# Changing a minibinder against a DUF1493 domain-containing protein

The target was a DUF1493 domain-containing protein from Gammaproteobacteria.

Target sequence: MNPVTKQEVEAIFLKQTGLRPEELFPSSRLEQDCGITGDDAWELLEAIQEKFGTDLSDLDFELYFHGEAEGLLSRLLNRSREKHRLAFPVTVNHLFQVVEKGKWFAPPKVRKI

Starting binder sequence: MSAAYLRRREFRIRRRMERAERNPGYSYDPRHPDTAHYFWDGREVSSSEYFRLRTDEAFRRRAA

Predicted starting complex, target first:
Amino acid sequence: MNPVTKQEVEAIFLKQTGLRPEELFPSSRLEQDCGITGDDAWELLEAIQEKFGTDLSDLDFELYFHGEAEGLLSRLLNRSREKHRLAFPVTVNHLFQVVEKGKWFAPPKVRKI
Amino acid sequence: MSAAYLRRREFRIRRRMERAERNPGYSYDPRHPDTAHYFWDGREVSSSEYFRLRTDEAFRRRAA
Repeated sequence: MNPVTKQEVEAIFLKQTGLRPEELFPSSRLEQDCGITGDDAWELLEAIQEKFGTDLSDLDFELYFHGEAEGLLSRLLNRSREKHRLAFPVTVNHLFQVVEKGKWFAPPKVRKI
Repeated sequence: MSAAYLRRREFRIRRRMERAERNPGYSYDPRHPDTAHYFWDGREVSSSEYFRLRTDEAFRRRAA
């Protein structure tokens, strides 16, 4: 990835999340490690699309992020989606790859440790 | 709780309040910080429907 492009993606990430630069690791999972969910996650993706023209048309948002309105009862009823979100985490590095490719693609499945 | 966690939580709450001020489709009360209400065309919708509609509007290209 072009170093300037990487810096621009990082700047968007920091602005939208409030993370410190030293808290931003390529392996960090947006929802699971950083708490970035719902409209917070959606606005991050929107900012990326606006800045880079990234094609997000294939993104099925709820497969990867839950909404702020999802309370404990809703999560219990939607265990299949929550299990999917844990198995296919969107990481900081995955977003770099999406920007580099110019198009959304699914993150790799991870094994449970 | 770590200081980093509390700082990020405070940032999220403030950002959600700012979002509610500028976006009529998003309603947020910081007394219930993990809960938001979503509206589309003035009618309350589920978070599932809201994000589907937002994604269709913003990210999906129409057939030409």

All structures, and the effect of every change, were computed rather than measured.

## Trial 1: R19→H, H32→K and F59→A

The predicted effect of R19→H, H32→K and F59→A was much stronger binding than for the starting design. In the binder's first helix, R19 had formed salt bridges with target D39, D40, E43 and E68, whereas histidine only grazed E43 and E46. In its second helix, F59 had rested against target W42, L45, E46, Q49 and L56, whereas alanine just brushed Q49. Loop position 32 had no steady contact before or after.

The binder shifted, and its Y26 and Y38 gained hydrogen bonds to target D39. Shedding bulk may have let it settle better, though no single change could be credited. All three were carried forward into the reference, the best design so far.

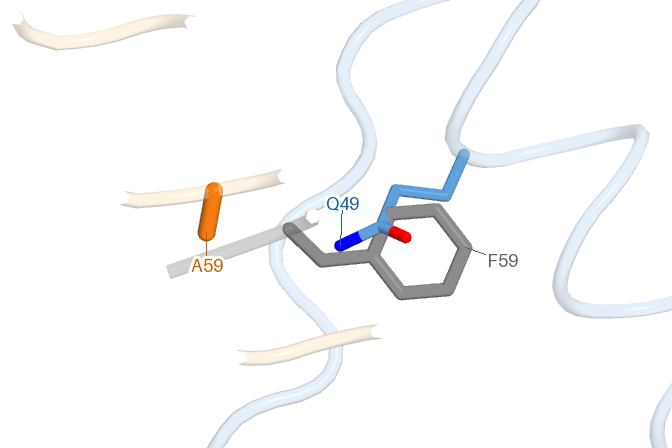
F59→A near target Q49, with the old binder laid onto the new pose, the old side chain gray, the new one orange and target residues blue. These views use one predicted model apiece and draw its polar contacts as dashes; some don't hold up in repeat predictions, and the text doesn't count them.

## Trial 2: R16→D

The sequence containing R16→D was predicted to bind far more loosely than the reference. Binder R16, in the first helix, had formed salt bridges with target D40 and E68, and the variant had no reliable placement on the target. Aspartate probably replaced attraction to this acidic patch with repulsion. The change was dropped.

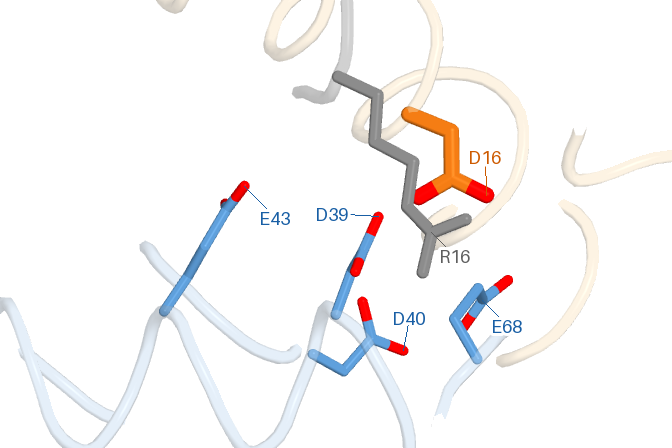
R16→D with target D39, D40, E43 and E68.

## Trial 3: R15→A

With R15→A, predicted binding came out about equal to the reference. This first-helix arginine had lain against target Q16 and paired with E43, while alanine made no lasting contact. A salt bridge can contribute little when water solvates its partners nearly as well, which may have applied here. The reference stayed as it was.

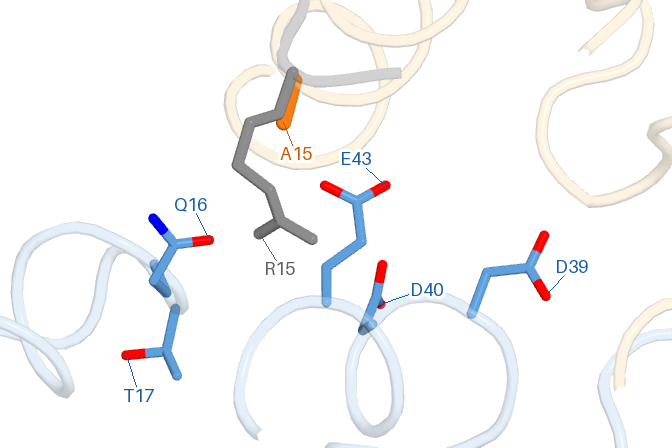
R15→A with target Q16, T17, D39, D40 and E43.

## Trial 4: Y26→K, Y38→Q and F51→V

Under Y26→K, Y38→Q and F51→V, predicted binding was severely impaired. The binder's loop tyrosines had both hydrogen-bonded to target D39, and its second-helix F51 had packed against target D39, W42, E43 and E46. No dependable pose emerged. Removing the aromatic rings around D39 plausibly dismantled that part of the interface, but the blame could not be divided. None of the changes was kept.

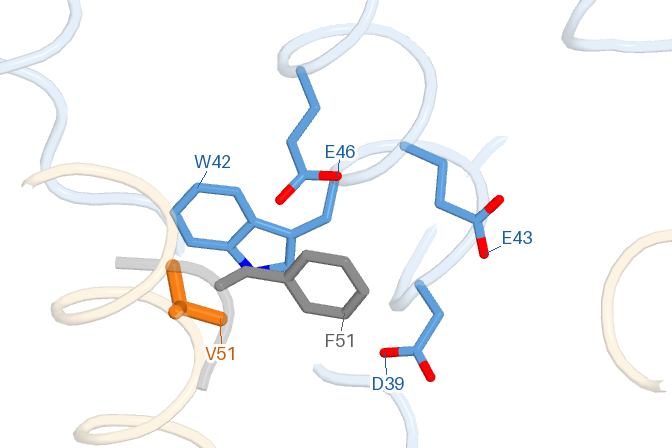
F51→V with target D39, W42, E43 and E46, the variant laid onto the earlier design's pose.

## Trial 5: F11→M

The F11→M variant's affinity was estimated to be lower than that of the reference. In the binder's first helix, F11 had covered target Q16, T17 and G18, where a helix runs into a loop. Methionine reached only G18, and the binder's Y26 also lost its bond to target D39. A flexible chain seemed a poor substitute for a broad, flat ring, and F11 stayed.

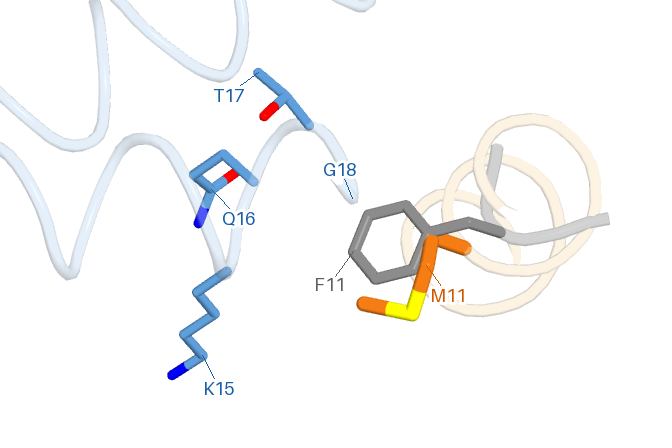
F11→M with target K15, Q16, T17 and G18.

## Trial 6: R8→A, R15→V and R62→H

The changes were R8→A, R15→V and R62→H, and the binder's predicted hold became much looser. Binder R8, in the first helix, had hydrogen-bonded to the backbone of target T17 and C34 and touched G18 and L19. Binder R62, in the second, had rested on target G53. The variant could not be placed with confidence.

Since position 15 had tolerated alanine, the other losses were suspects, although valine's poor fit in helices could also have mattered. The set was discarded.

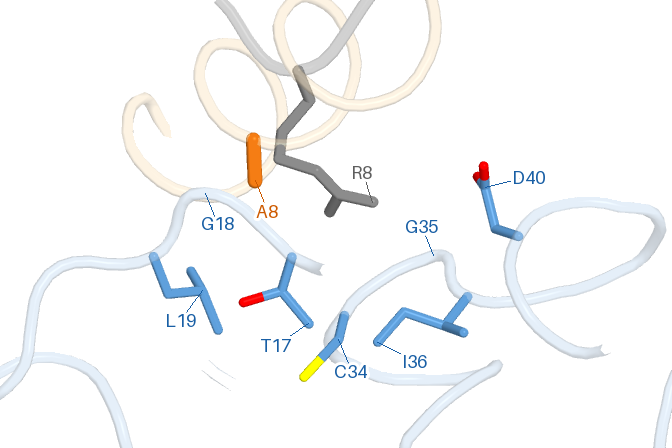
R8→A with target T17, G18, L19, C34 and D40.

## Trial 7: T55→V

The expected effect of T55→V was stronger binding. In the binder's second helix, threonine had packed against target E46 and Q49. Valine packed against W42 and L56 instead, keeping a backbone hydrogen bond to Q49. The two side chains are similar in shape, but valine has a methyl in place of the hydroxyl, which probably suited these nonpolar neighbors. The change was carried forward into the new reference.

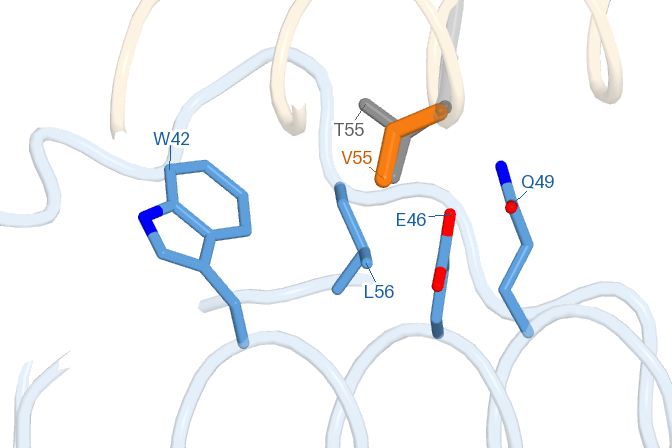
T55→V with target W42, E46, Q49 and L56.

## Trial 8: F51→Y

The sequence containing F51→Y bound much more loosely in the prediction. Tyrosine hydrogen-bonded to the backbone of target D39 and touched W42 and F61, but gave up phenylalanine's packing against E43 and E46. The pose shifted, and binder Y38 and S47 lost their hydrogen bonds to target D39. Accommodating the added hydroxyl apparently cost more than its new bond repaid, so F51 remained.

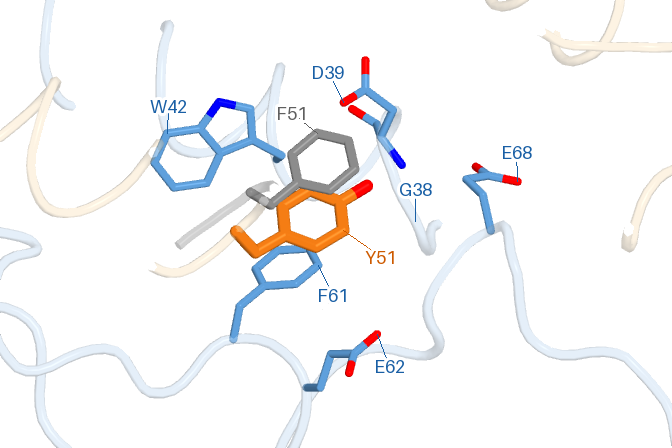
F51→Y with target D39, W42 and F61, the old binder laid onto the new pose.

## Trial 9: F11→E

With F11→E, modelled binding came out weaker than for the reference. Glutamate only skimmed target G18, leaving Q16 and T17 without the ring's cover. New salt bridges from binder R12 and R15 to target D40 did not compensate. As with methionine, lost packing was the likely cause, and the change was not kept.

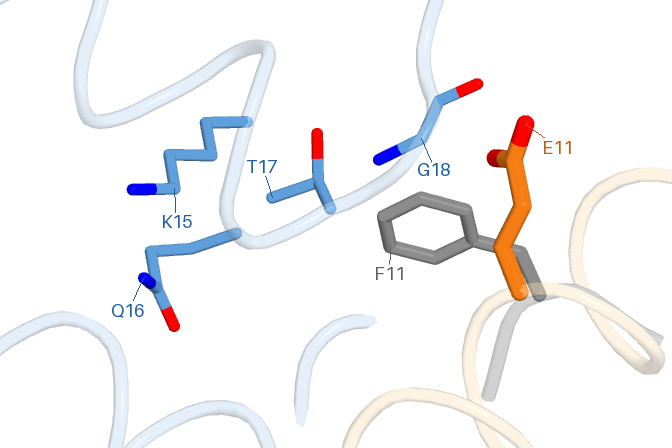
F11→E with target K15, Q16, T17 and G18.

## Trial 10: F51→L

Predicted binding under F51→L was greatly impaired. Phenylalanine had fitted against target D39, W42, E43 and E46, but with leucine the binder found no convincing pose. Leucine is also hydrophobic, yet smaller and not flat. Together with the tyrosine result, this suggested a site that needed phenylalanine's particular shape. The reference stood.

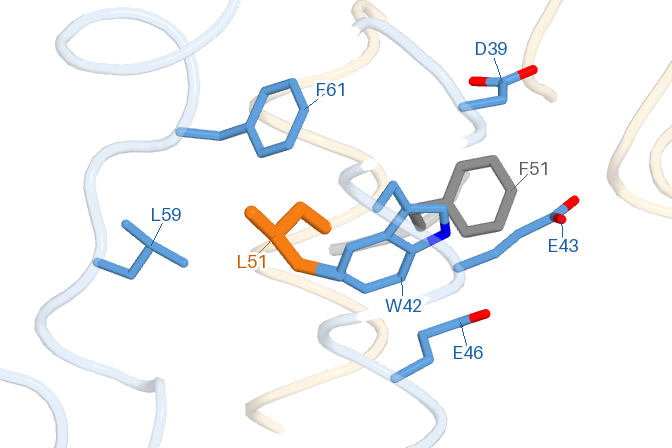
F51→L with target D39, W42, E43, E46, L59 and F61.

## Trial 11: S48→G

The S48→G variant's affinity was estimated to be close to that of the reference. This second-helix serine had touched target W42 and hydrogen-bonded to E62, whereas glycine kept only a faint contact with W42. The serine's contacts therefore appeared dispensable, but removing them brought no advantage, and the change was not adopted.

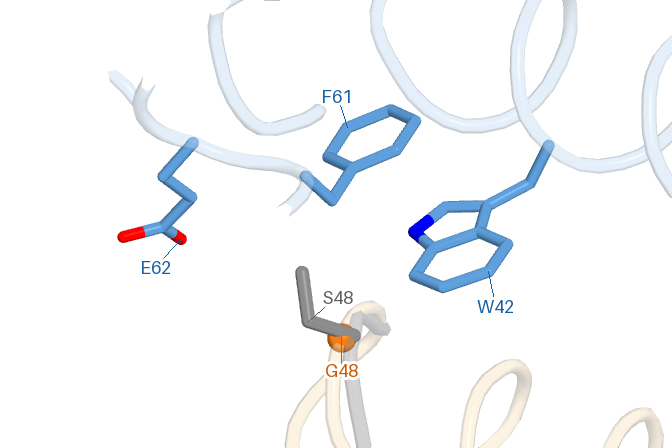
S48→G with target W42, F61 and E62.

## Trial 12: R16→L

The change was R16→L, and the binder's predicted hold became looser. Leucine lay against target D39 but could not form arginine's salt bridges to D40 and E68. Binder R8 and R12 picked up those partners without restoring the result. A neutral residue cost less than aspartate had, consistent with a position that favored positive charge. R16 was retained.

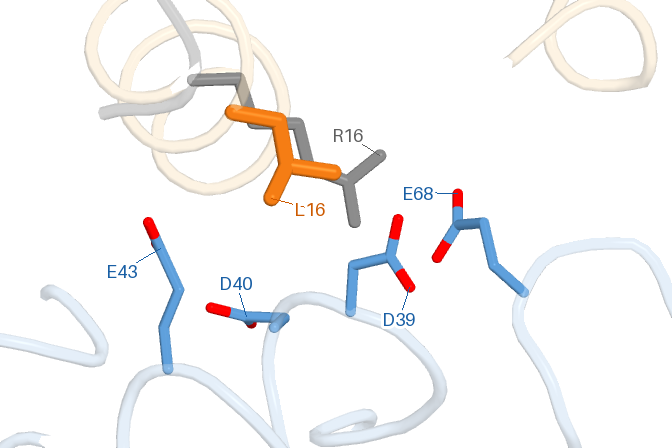
R16→L with target D39, D40, E43 and E68.

## Trial 13: R15→T, F51→K and A58→T

The computed effect of R15→T, F51→K and A58→T was much weaker binding. Threonine at binder position 15 only brushed target E43, while threonine at 58, in the second helix, made fuller contact with target Q49 than alanine had. The lysine paired with target D39 and touched W42 and F61, and binder S47 lost its bond to D39.

Earlier results made the loss of F51 the leading suspect, although this trial did not isolate it. All three changes were dropped.

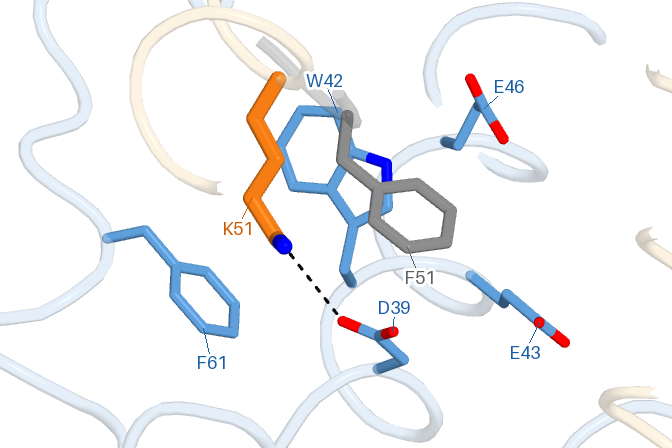
F51→K with target D39, W42, E43, E46 and F61.

## Trial 14: R15→M

The sequence containing R15→M was predicted to bind about as tightly as the reference. Methionine still lay against target Q16 but lacked arginine's hydrogen bond to it and the salt bridge to E43. This agreed with the alanine result: the polar contacts at binder position 15 seemed to add little. The reference was unchanged.

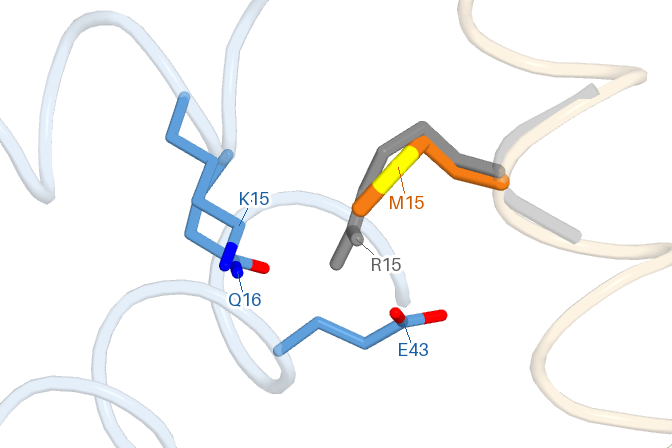
R15→M with target K15, Q16 and E43.

## Trial 15: R15→P, R16→K and D34→H

With R15→P, R16→K and D34→H, predicted binding came out far weaker than for the reference. Proline made no steady target contact, and histidine lost the slight touch that the binder's loop residue D34 had made with target E68. Lysine kept a salt bridge to target E68 and exchanged D40 for D39.

Proline lacks the backbone hydrogen a helix needs, so it may have disturbed the first helix, but the other changes could not be cleared. None was carried forward.

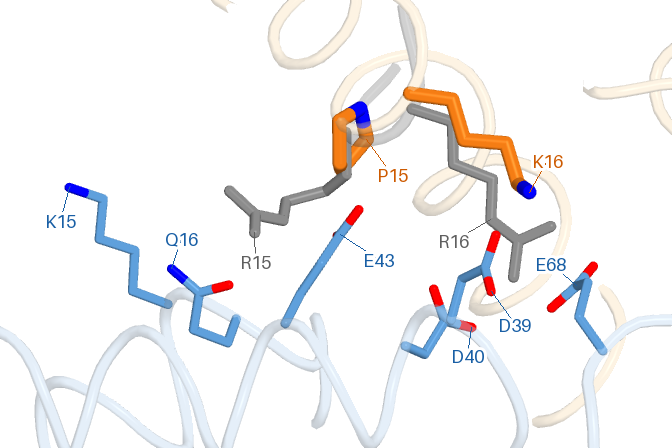
R16→K and R15→P with target K15, Q16, D39, D40, E43 and E68.

## Trial 16: R54→S

Under R54→S, computed binding was heavily impaired. In the binder's second helix, R54 had formed a salt bridge with target E46, and serine still hydrogen-bonded to that residue. A short, neutral donor apparently could not replace arginine's charge and reach, though this local difference did not fully explain so large a loss. R54 stayed.

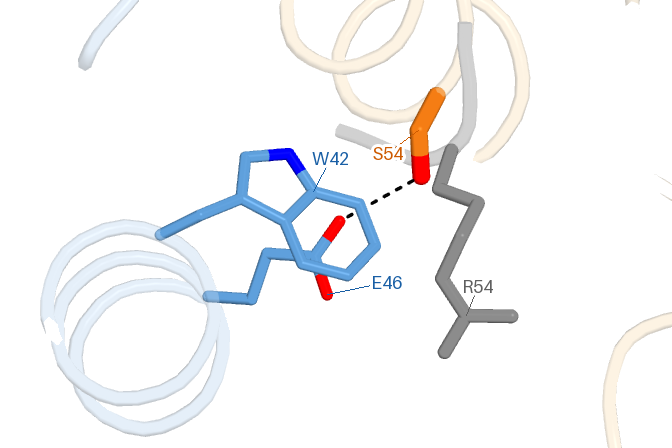
R54→S with target W42 and E46.

## Trial 17: R7→E

The R7→E variant's affinity was estimated to be near that of the reference. Early in the binder's first helix, R7 had bonded to the backbone of target G18 and paired with E23, but had also pressed against the like-charged R20. Glutamate made no persistent contact. Attraction and repulsion may have roughly cancelled for the arginine. The change was not adopted.

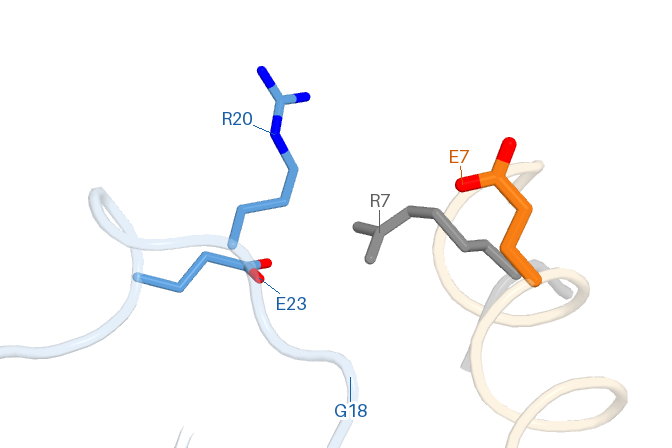
R7→E with target G18, R20 and E23.

## Trial 18: Y26→I

The change was Y26→I, and the binder's modelled hold became much looser. The loop tyrosine had hydrogen-bonded to target D39, whereas isoleucine had no steady contact with the target. Binder R15 also lost its hydrogen bond to target Q16 and gained a salt bridge to D40. Tyrosine's hydroxyl, its ring or both seemed important, and it was retained.

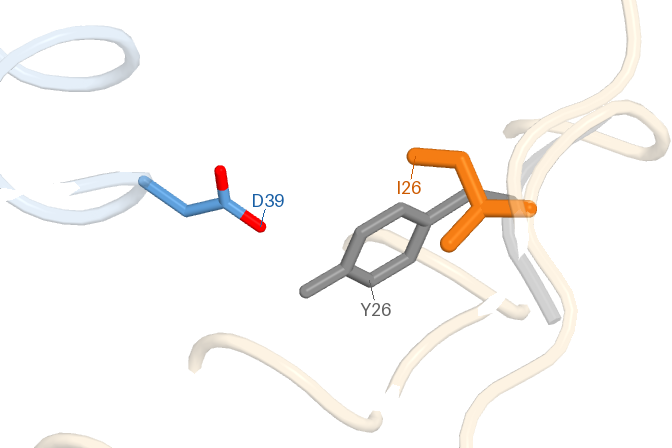
Y26→I with target D39.

## Trial 19: F11→L, R15→L and Y26→F

The predicted effect of F11→L, R15→L and Y26→F was weaker binding. Leucine at binder position 11 packed only against target T17, and leucine at 15 grazed target K15, Q16 and E43. Phenylalanine at 26 lightly touched target D39 without a hydrogen bond.

The loss was milder than with Y26→I alone, hinting that the ring had value of its own, although the accompanying changes left that uncertain. The set was discarded.

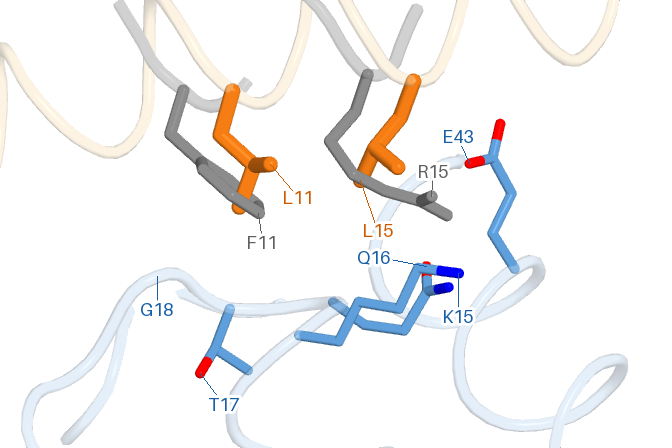
F11→L and R15→L with target K15, Q16, T17, G18 and E43.

## The final design and what the target wants

The best design was that of trial 7, carrying R19→H, H32→K, T55→V and F59→A. It had a confidently modelled interface and was predicted to bind much more strongly than the starting design.

Final binder sequence: MSAAYLRRREFRIRRRMEHAERNPGYSYDPRKPDTAHYFWDGREVSSSEYFRLRVDEAARRRAA

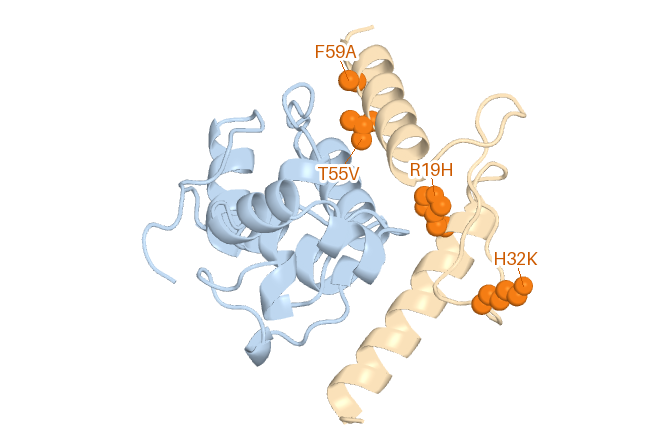
The whole final complex, with the target pale blue, the binder pale orange and the side chains that differ from the start as orange spheres.

The predictions favored closely fitted packing around target W42, with phenylalanine at binder position 51 and nonpolar valine at 55. A second phenylalanine, at binder position 11, best covered target Q16, T17 and G18.

The target's acidic residues favored well-placed partners: binder R16 for D40 and E68, R54 for E46, and Y26 for D39. Binder Y38 and S47 also bonded to D39, though neither was tested alone. Binder positions 7, 15 and 48 tolerated the single changes tried, despite losing contacts.

The predictions argued against replacing either phenylalanine, even with a similar residue, against acidic or nonpolar residues at binder position 16, against shortening R54 or losing Y26, and tentatively against proline in the first helix. They also warned against preserving every contact: the largest predicted gain came with smaller side chains at binder positions 19 and 59, alongside H32→K, and a shifted fit to the target.